# Editing a helical minibinder against an integrase zinc-binding domain

The surface at issue is a mostly greasy patch with charged edges. It belongs to an integrase zinc-binding domain-containing protein from the sea slug Elysia crispata, and the sequence used here may be only one domain of it. The binder is a 67-residue helical minibinder. All structures and binding effects described below were computed; none was measured in a laboratory.

Target sequence: MPVSAADIAAETKKDPTLAGVLQFTQNGWPSYVDEENLKPYFQRKEELTVESGVLQWGLRVIIPQKFRQRMLQELYENHQGMNKTKAIARSYVYWPNLDRDIETYGKRM

Starting binder: MEELEELKRELKEAEDLDTALEIVEEAEEVAEEIIEEDPELAKEVRSILFKIIILLLYFIFYKKKKR

In silico complex, binder last:
């Protein structure tokens, strides 16, 4: 099943953390956030954008939780080695602790 | 702008991930040049570049050929 911009947008609205990030990015962020899950996005708030319901940090597409494991699986199956996978992911996707998740996934293979 | 649309078409036809990544890297460079020459196009250019990046993500999920 293809992952389209519409699929990412729909899942972004359902993701408990990203739904809040989406709302704040479109409507304005508060002066501070207490929720730990929001802090990585709050730190980057000046660089967050929304395109067609999809969050981006710069050019990187922010991937909802539901799709993250499959993204890692596909990256590793299409390319060898942890360093190449990190380079691709860092260039085009983002989520908090992305590098750690890439490393953790690679050790479990 | 036509250059970005052509790169998008080339990405749809890419046969492997390395080729797809090269196309996206070129699209980023072309987008930067367009915005530098005409900053008023930045919104339109970013919209097209977003679609190109989405196609790359689609490639990762579905064109991971192939055996």
């Amino acid at each position: 099943m293809p992952v389209s911009a519409a699929d990412i947008a729909a899942e972004t609205k359902k993701d408990p953390t990203l739904a809040g990030v989406l709302q704040f990015t479109q409507n304005g962020w508060p002066s501070y956030v207490d929720e730990e899950n929001l802090k990585p996005y709050f730190q980057r708030k000046e660089e967050l954008t929304v395109e067609s319901g999809v969050l981006q940090w710069g050019l990187r597409v922010i991937i909802p939780q539901k799709f993250r494991q499959r993204m890692l699986q596909e990256l590793y199956e299409n390319h060898q080695g942890m360093n190449k996978t990190k380079a691709i992911a860092r260039s085009y996707v983002y989520w908090p602790n992305l590098d750690r998740d890439i490393e953790t996934y690679g050790k479990r293979m | 702008m036509e250059e970005l649309e052509e790169l998008k078409r080339e990405l749809k036809e890419a046969e492997d991930l390395d080729t797809a990544l090269e196309i996206v890297e070129e699209a980023e460079e072309v987008a930067e040049e367009i915005i530098e020459e005409d900053p008023e196009l930045a919104k339109e250019v970013r919209s097209i570049l977003f679609k190109i990046i989405i196609l790359l993500l689609y490639f990762i999920f579905y064109k991971k050929k192939k055996r």

In the starting model, two binder helices covered the patch. From helix 3, Phe50 lay against the target's Glu51, Val54 and Gln56, Leu49 and Ile53 met its Leu59, and Leu57 met its Val61. Farther along, Phe61 and Tyr62 reached the target's first residues and its Arg70. Helix 2 contributed Leu21, Val24 and Glu28, all in contact with the target's Tyr92.

At each step, edits were made to the parent, meaning the best design so far. A design replaced the parent only if it was predicted to be better.

## 1. R46Y + L57I

Both edits fell on binder helix 3. Arg46 had no steady contact with the target, while Leu57 packed against target Val61. By the score, the edited design was level with the parent, which was kept. Tyr46 now touched target Leu59, and Ile57 kept Val61 and added Val93. Leucine and isoleucine are equally greasy and similar in size, which may be why so little changed.

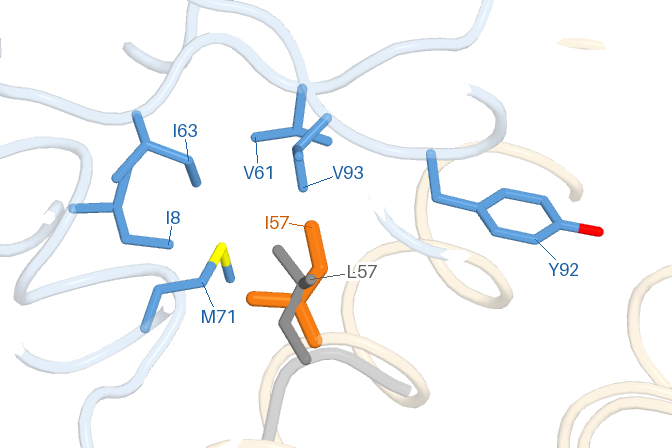
Close-up of L57I, with the old side chain in gray, the new one in orange and target residues Ile8, Val61, Ile63, Met71, Tyr92 and Val93 in blue. Dashes in these pictures mark polar contacts in a single prediction; some don't hold up in repeat predictions, and the text doesn't count them.

## 2. I54F + L57E

These helix 3 edits replaced Ile54, which packed on target Ala5, and Leu57, which packed on target Val61. The result was inferior by a wide margin in the score, and the parent stayed. The model offered no placement reliable enough to read new contacts from. A negative charge at 57, facing greasy Val61, is a likely part of the problem, but the larger ring at 54 changed too and the two cannot be separated.

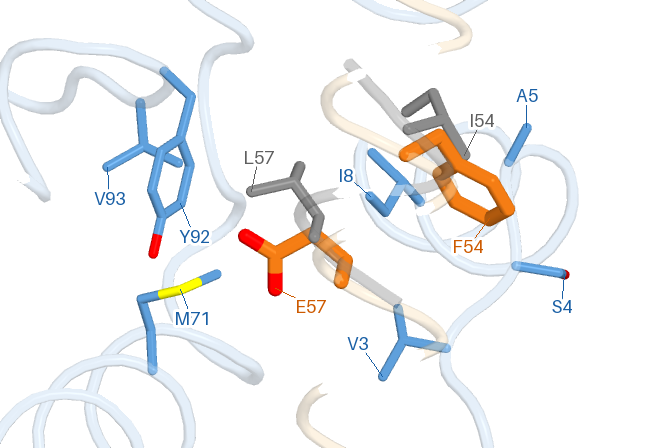
Close-up of I54F and L57E, with target residues Val3, Ser4, Ala5, Ile8, Met71, Tyr92 and Val93.

## 3. E25V

Binder Glu25, on helix 2, made only marginal contact with target Tyr92. Exchanging it for valine left the prediction essentially unchanged, and the parent was retained. Val25 sat just as lightly near Tyr92, while the unedited Leu57 picked up target Val93. With so little contact before or after, a neutral result is unsurprising.

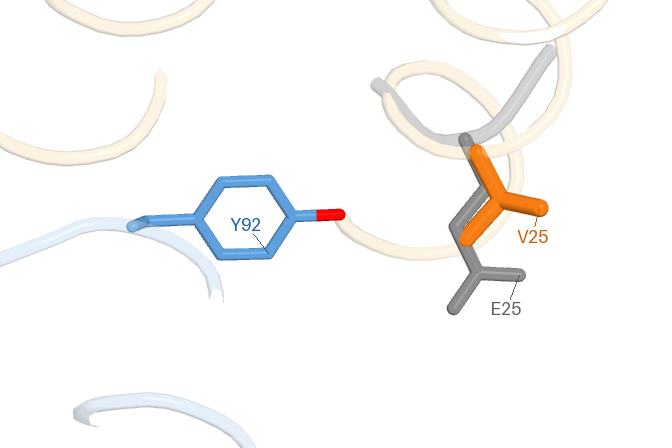
Close-up of E25V, with target residue Tyr92.

## 4. L17A + L21I + L49E + F61L

On helix 2, Leu17 packed on target His79 and Leu21 on target Ile88 and Tyr92. On helix 3, Leu49 packed on target Leu59, and Phe61 on target Val3, Arg70 and Met71. Together the four edits were predicted to weaken binding, so the parent stayed. Ala17 only grazed target Asn78, Ile21 lost Tyr92, and Glu49 was left with a faint contact to Leu59. Leu61 held Val3 and Met71 and gained Glu74, but not Arg70. Lost greasy contact probably contributed, though no single edit can be blamed.

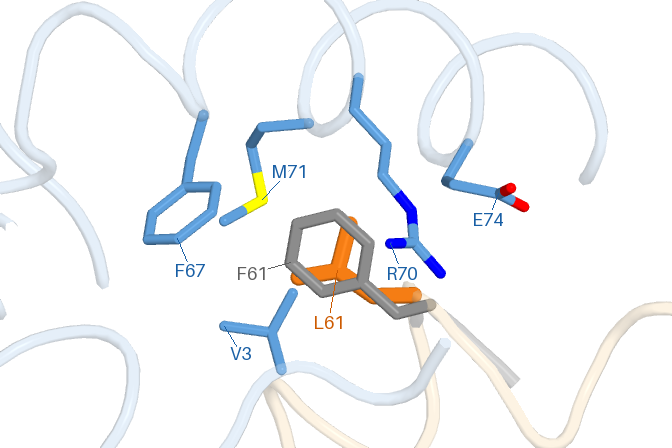
Close-up of F61L, with target residues Val3, Phe67, Arg70, Met71 and Glu74.

## 5. F50V + L57F

Phe50 packed on target Glu51, Val54 and Gln56, and Leu57 on target Val61; both belong to binder helix 3. The edited design came out far behind in the prediction, and the parent was kept. No trustworthy arrangement emerged, so new contacts cannot be described. One edit removed an aromatic ring and the other added one, so size at either position may have mattered; the pair does not say which.

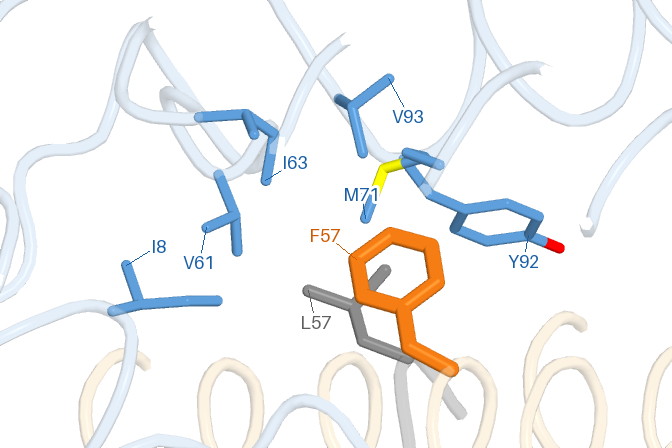
Close-up of L57F, with target residues Ile8, Val61, Ile63, Met71, Tyr92 and Val93.

## 6. E25R + R67Q

Glu25 brushed target Tyr92 from helix 2, and Arg67, at the binder's last position, had no steady partner. Reversing the charge at 25 and removing it at 67 made no real difference to the score, and the parent remained. Arg25 still barely met Tyr92, and Gln67 found nothing lasting. Both sites appear to lie at the margin of the interface.

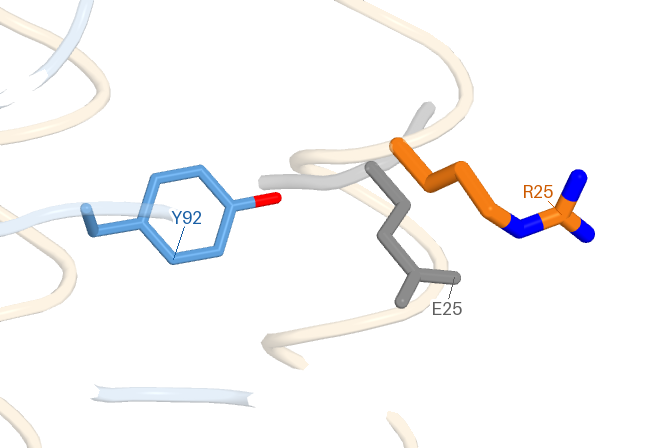
Close-up of E25R, with target residue Tyr92.

## 7. L17T

Leu17, on helix 2, packed on target His79. With threonine there, the design ranked alongside the parent, which was not replaced. Thr17 made only slight contact with target Asn78 and His79. Elsewhere, binder Leu57 gained target Val93 and Lys64 gained target Glu77, while Lys65 came near the like-charged Arg70. The smaller, more polar side chain seems tolerable at this edge.

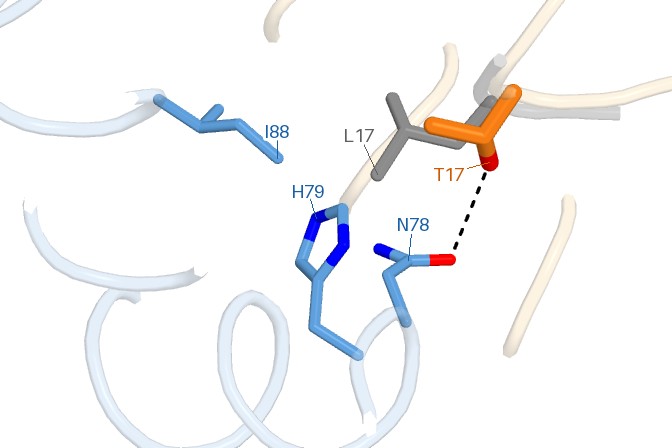
Close-up of L17T, with target residues Asn78, His79 and Ile88.

## 8. S47Y

Ser47, on helix 3, barely met target Glu51. Tyrosine in its place brought no meaningful change in the prediction, and the parent stood. Tyr47 did pack on Glu51, so the contact grew without a predicted benefit. The contacts alone do not explain why.

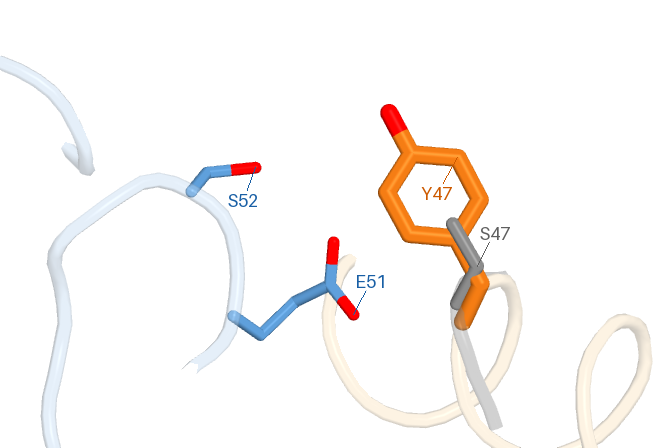
Close-up of S47Y, with target residues Glu51 and Ser52.

## 9. E28I + Y62N

Glu28, on helix 2, packed on target Tyr92 and hydrogen-bonded to it. Tyr62, on helix 3, packed on target Met1, Pro2, Val3 and Arg70, with hydrogen bonds to Arg70 and to the backbone of Met1 and Val3. The double edit was predicted to strengthen binding and became the new parent. Ile28 now packed on target Leu59, while Asn62 kept Pro2 and a hydrogen bond to the backbone of Val3. Binder Leu57 also gained Val93, and Tyr58 gained Val3. A greasy residue beside Leu59 is a sensible match, but the gain belongs to the pair.

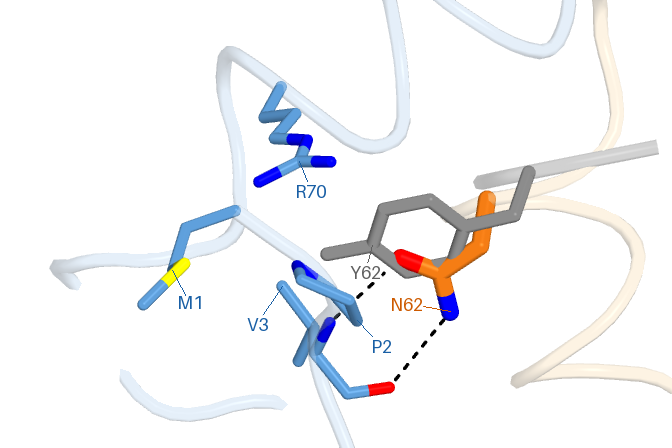
Close-up of Y62N, with target residues Met1, Pro2, Val3 and Arg70.

## 10. L57I

In this parent, Leu57 packed on target Val61 and Val93. The edit from step 1 was now made alone, and this time it was superior by the score, so the isoleucine was carried forward. Ile57 packed on Val61 and Met71, and neighboring Ile54 also reached Val61. The side chain stayed greasy and similar in size, so its different shape may simply have suited the altered surroundings better than it had in step 1.

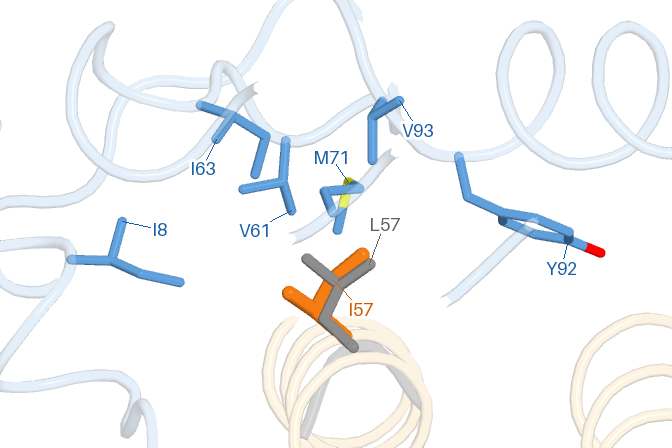
Close-up of L57I, with target residues Ile8, Val61, Ile63, Met71, Tyr92 and Val93.

## 11. L21W + I60F

Leu21, on helix 2, packed on target Ile88 and Tyr92; Ile60, on helix 3, packed on target Leu75. Enlarging both put the design far behind the parent, which was kept. Yet Trp21 held its old contacts and added target Ala87, and Phe60 added Ile88. Ile28 gained Tyr92, while Ile57 lost Met71. More contact did not mean a better prediction; the added bulk may have cost more than it gave.

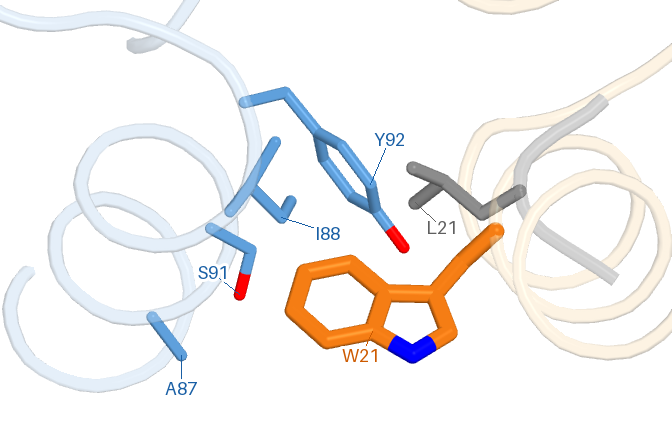
Close-up of L21W, with target residues Ala87, Ile88, Ser91 and Tyr92.

## 12. F61D + K65I

Phe61 packed on target Val3, Phe67, Arg70 and Met71, and its backbone hydrogen-bonded to Arg70. Lys65, in the binder's final loop, formed a salt bridge with target Glu74 and packed on Asn78. The two edits together were predicted to weaken binding severely, and the parent stayed. Asp61 gained a salt bridge with Arg70 but sat near the like-charged Glu74 and gave up the greasy contacts; Ile65 had no steady partner. Losing the ring and the lysine's charge plausibly both hurt, in unknown proportion.

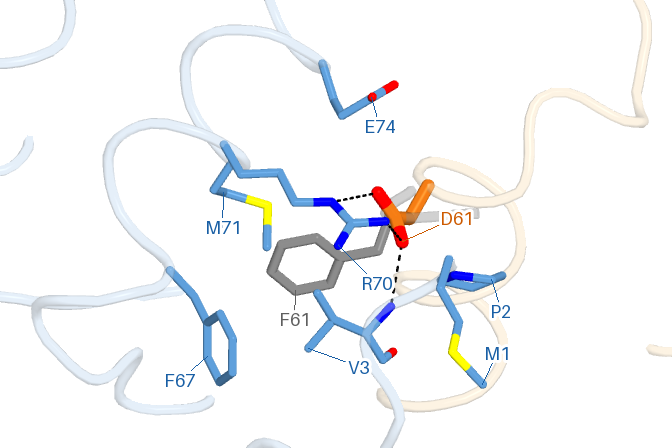
Close-up of F61D, with target residues Met1, Pro2, Val3, Phe67, Arg70, Met71 and Glu74.

## 13. I57M

Ile57 packed on target Val61 and Met71. Methionine, also greasy but longer, came out behind in the prediction, and the isoleucine was kept. Met57 held Val61 and Met71 and added Tyr92 and Val93. Around it, however, binder Ile53 moved from target Leu59 to Tyr92, and Ile54 lost Val61. The longer side chain may have disturbed its neighbors.

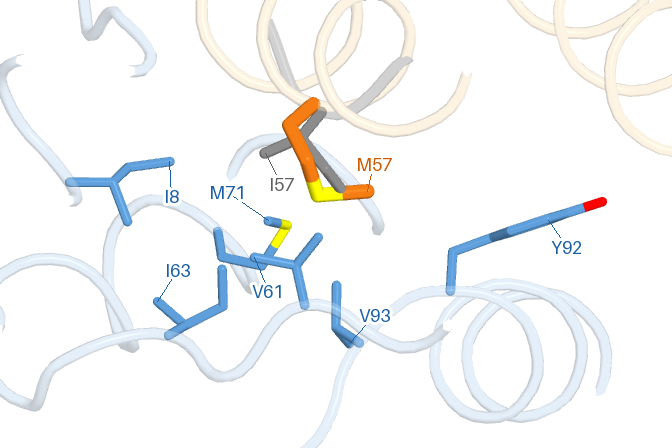
Close-up of I57M, with target residues Ile8, Val61, Ile63, Met71, Tyr92 and Val93.

## 14. L49F + Y58F

On helix 3, Leu49 packed on target Leu59, and Tyr58 on target Val3 and Ser4. The two phenylalanines left the design inferior by a large margin, and the parent was retained. Phe49 still packed on Leu59, but binder Ile28 and Ile53 both lost that residue. Phe58 met Pro2 instead of Val3 and Ser4. A bulkier ring at 49 may have crowded the others away from Leu59, although Y58F could share the blame.

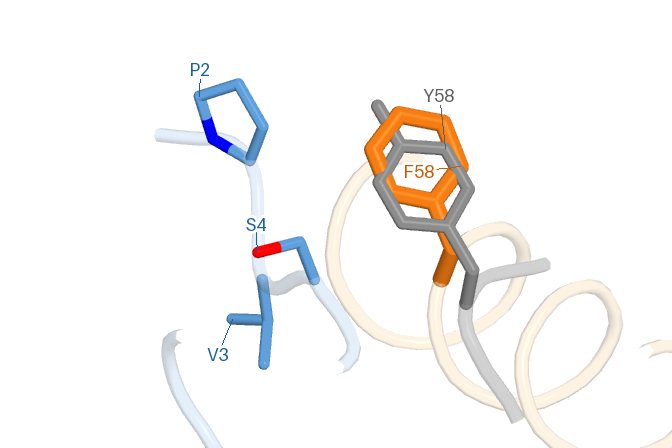
Close-up of Y58F, with target residues Pro2, Val3 and Ser4.

## 15. I54M

Ile54, on helix 3, packed on target Ala5 and Val61. Changed alone to methionine, it was predicted to strengthen binding, and the design became the parent. Met54 kept both contacts and added target Val54. A longer, unbranched greasy side chain probably reaches more of this greasy surface.

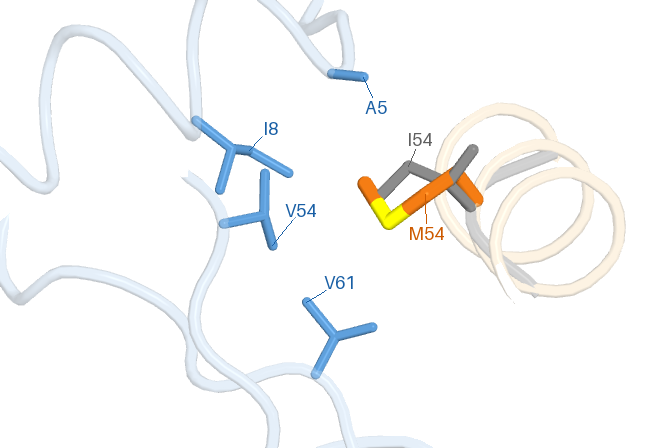
Close-up of I54M, with target residues Ala5, Ile8, Val54 and Val61.

## 16. R46H

Arg46 had no steady target contact. Histidine scored on a par with it, so the parent did not change. His46 had no steady contact either, which fits the flat result.

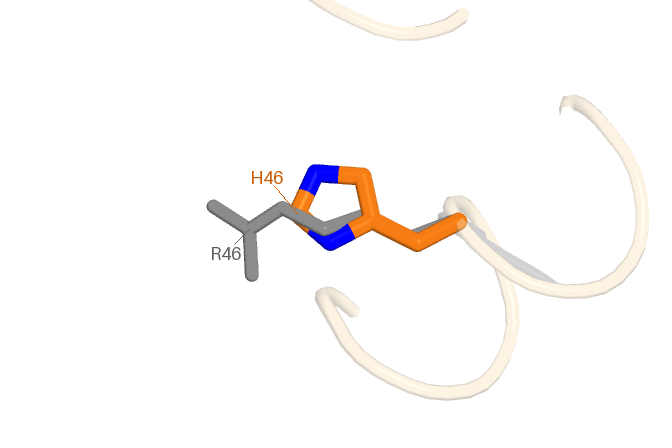
Close-up of R46H, where no target residue is close enough to be drawn.

## 17. L49F + F50A + I53M + F61V

All four edits lay on helix 3. Leu49 and Ile53 packed on target Leu59; Phe50 on Glu51, Val54 and Gln56; and Phe61 on Val3, Phe67, Arg70 and Met71, with a backbone hydrogen bond to Arg70. The combination fell far behind in the prediction, and the parent stayed. The binder's placement shifted. Ala50 kept only Glu51, Val61 lost Phe67 and the hydrogen bond, Met53 turned to target Val61 and Tyr92, and Phe49 kept Leu59. Removing two aromatic rings likely hurt, but the four effects cannot be divided.

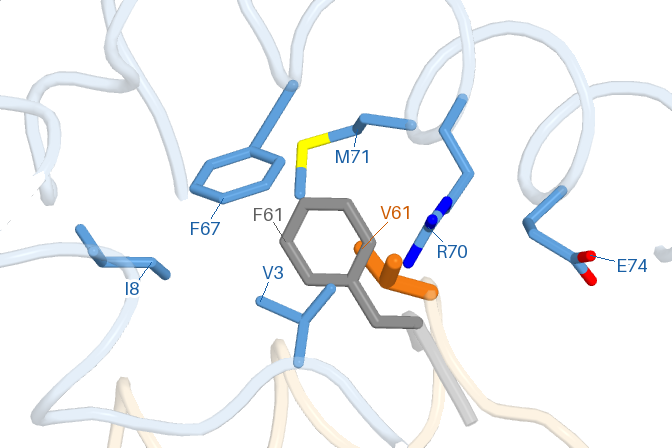
Close-up of F61V, with target residues Val3, Ile8, Phe67, Arg70, Met71 and Glu74.

## 18. E25L

Glu25 still only skimmed target Tyr92. Leucine there was predicted to weaken binding, and the parent was kept. Leu25 touched Tyr92 just as lightly, so the contacts do not account for the drop, particularly as valine had been neutral in an earlier parent.

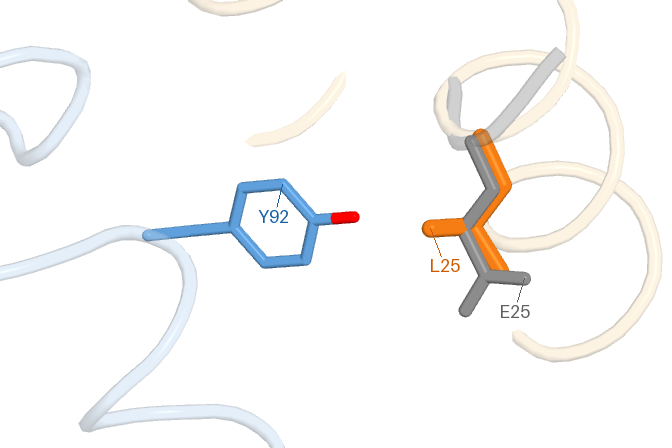
Close-up of E25L, with target residue Tyr92.

## 19. E25K + A31G + R46H + Y58E

Glu25 skimmed target Tyr92, Ala31 and Arg46 had no steady contact, and Tyr58 packed on target Val3 and Ser4. With all four edits, the design came out ahead in the prediction and replaced the parent. Glu58 kept Ser4, lost Val3 and hydrogen-bonded to the backbone of Ala5. Lys25 and His46 made faint contacts with Tyr92 and Leu59, Gly31 made none, and Ile57 lost Val61. The new hydrogen bond may have helped, but the gain belongs to the group.

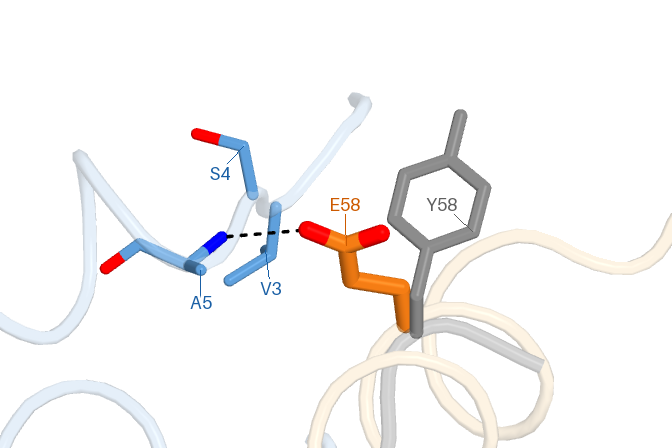
Close-up of Y58E, with target residues Val3, Ser4 and Ala5.

## The final design

The design from step 19 was the overall best, and it was predicted to bind far better than the start. It carried E25K, E28I, A31G, R46H, I54M, L57I, Y58E and Y62N.

Final binder: MEELEELKRELKEAEDLDTALEIVKEAIEVGEEIIEEDPELAKEVHSILFKIIMLLIEFIFNKKKKR

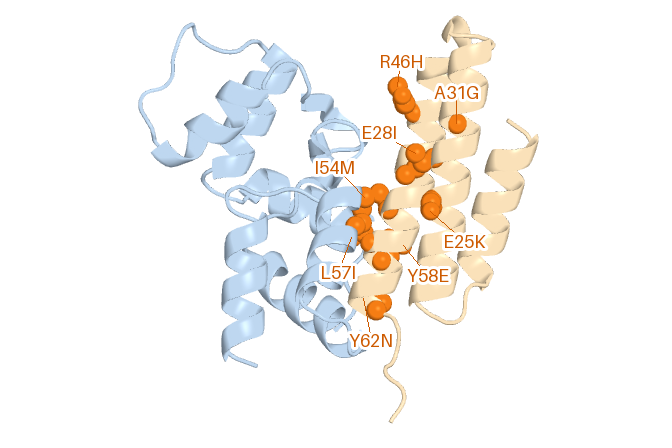
The whole final complex, with the target in pale blue, the binder in pale orange and side chains that differ from the start shown as orange spheres.

## What this target wants from a binder

The predictions favor a greasy center on helix 3. Position 54 gained from methionine and position 57 from isoleucine, both in single edits. At 57, methionine alone was worse, and designs carrying glutamate or phenylalanine there did badly, though always with a second edit. Shape matters as well as greasiness.

Phe50 and Phe61 are best left as aromatic anchors, the first over the target's Glu51, Val54 and Gln56, the second over Val3, Phe67, Arg70 and Met71. Every design that replaced either one lost ground, but always in combination. Leu49, facing target Leu59, carries the same advice and the same doubt: neither glutamate nor phenylalanine appeared in a successful design. On helix 2, leucine at 21 remains the safest choice beside Ile88 and Tyr92, and isoleucine at 28 suits Leu59, as part of a winning pair.

Near the target's first residues, polar side chains can work. Asn62 and Glu58 were each predicted to hydrogen-bond to the target's backbone there, and each arrived in a design that improved. Lys65 is worth keeping near the acidic Glu74 and Glu77; its only replacement came in a much weaker design.

The edges are more forgiving. Positions 17, 46 and 47 accepted single changes with little effect, while 25 accepted valine but not leucine. The main things to avoid are charge against the greasy center, loss of the aromatic anchors, and bulk added merely to collect contacts.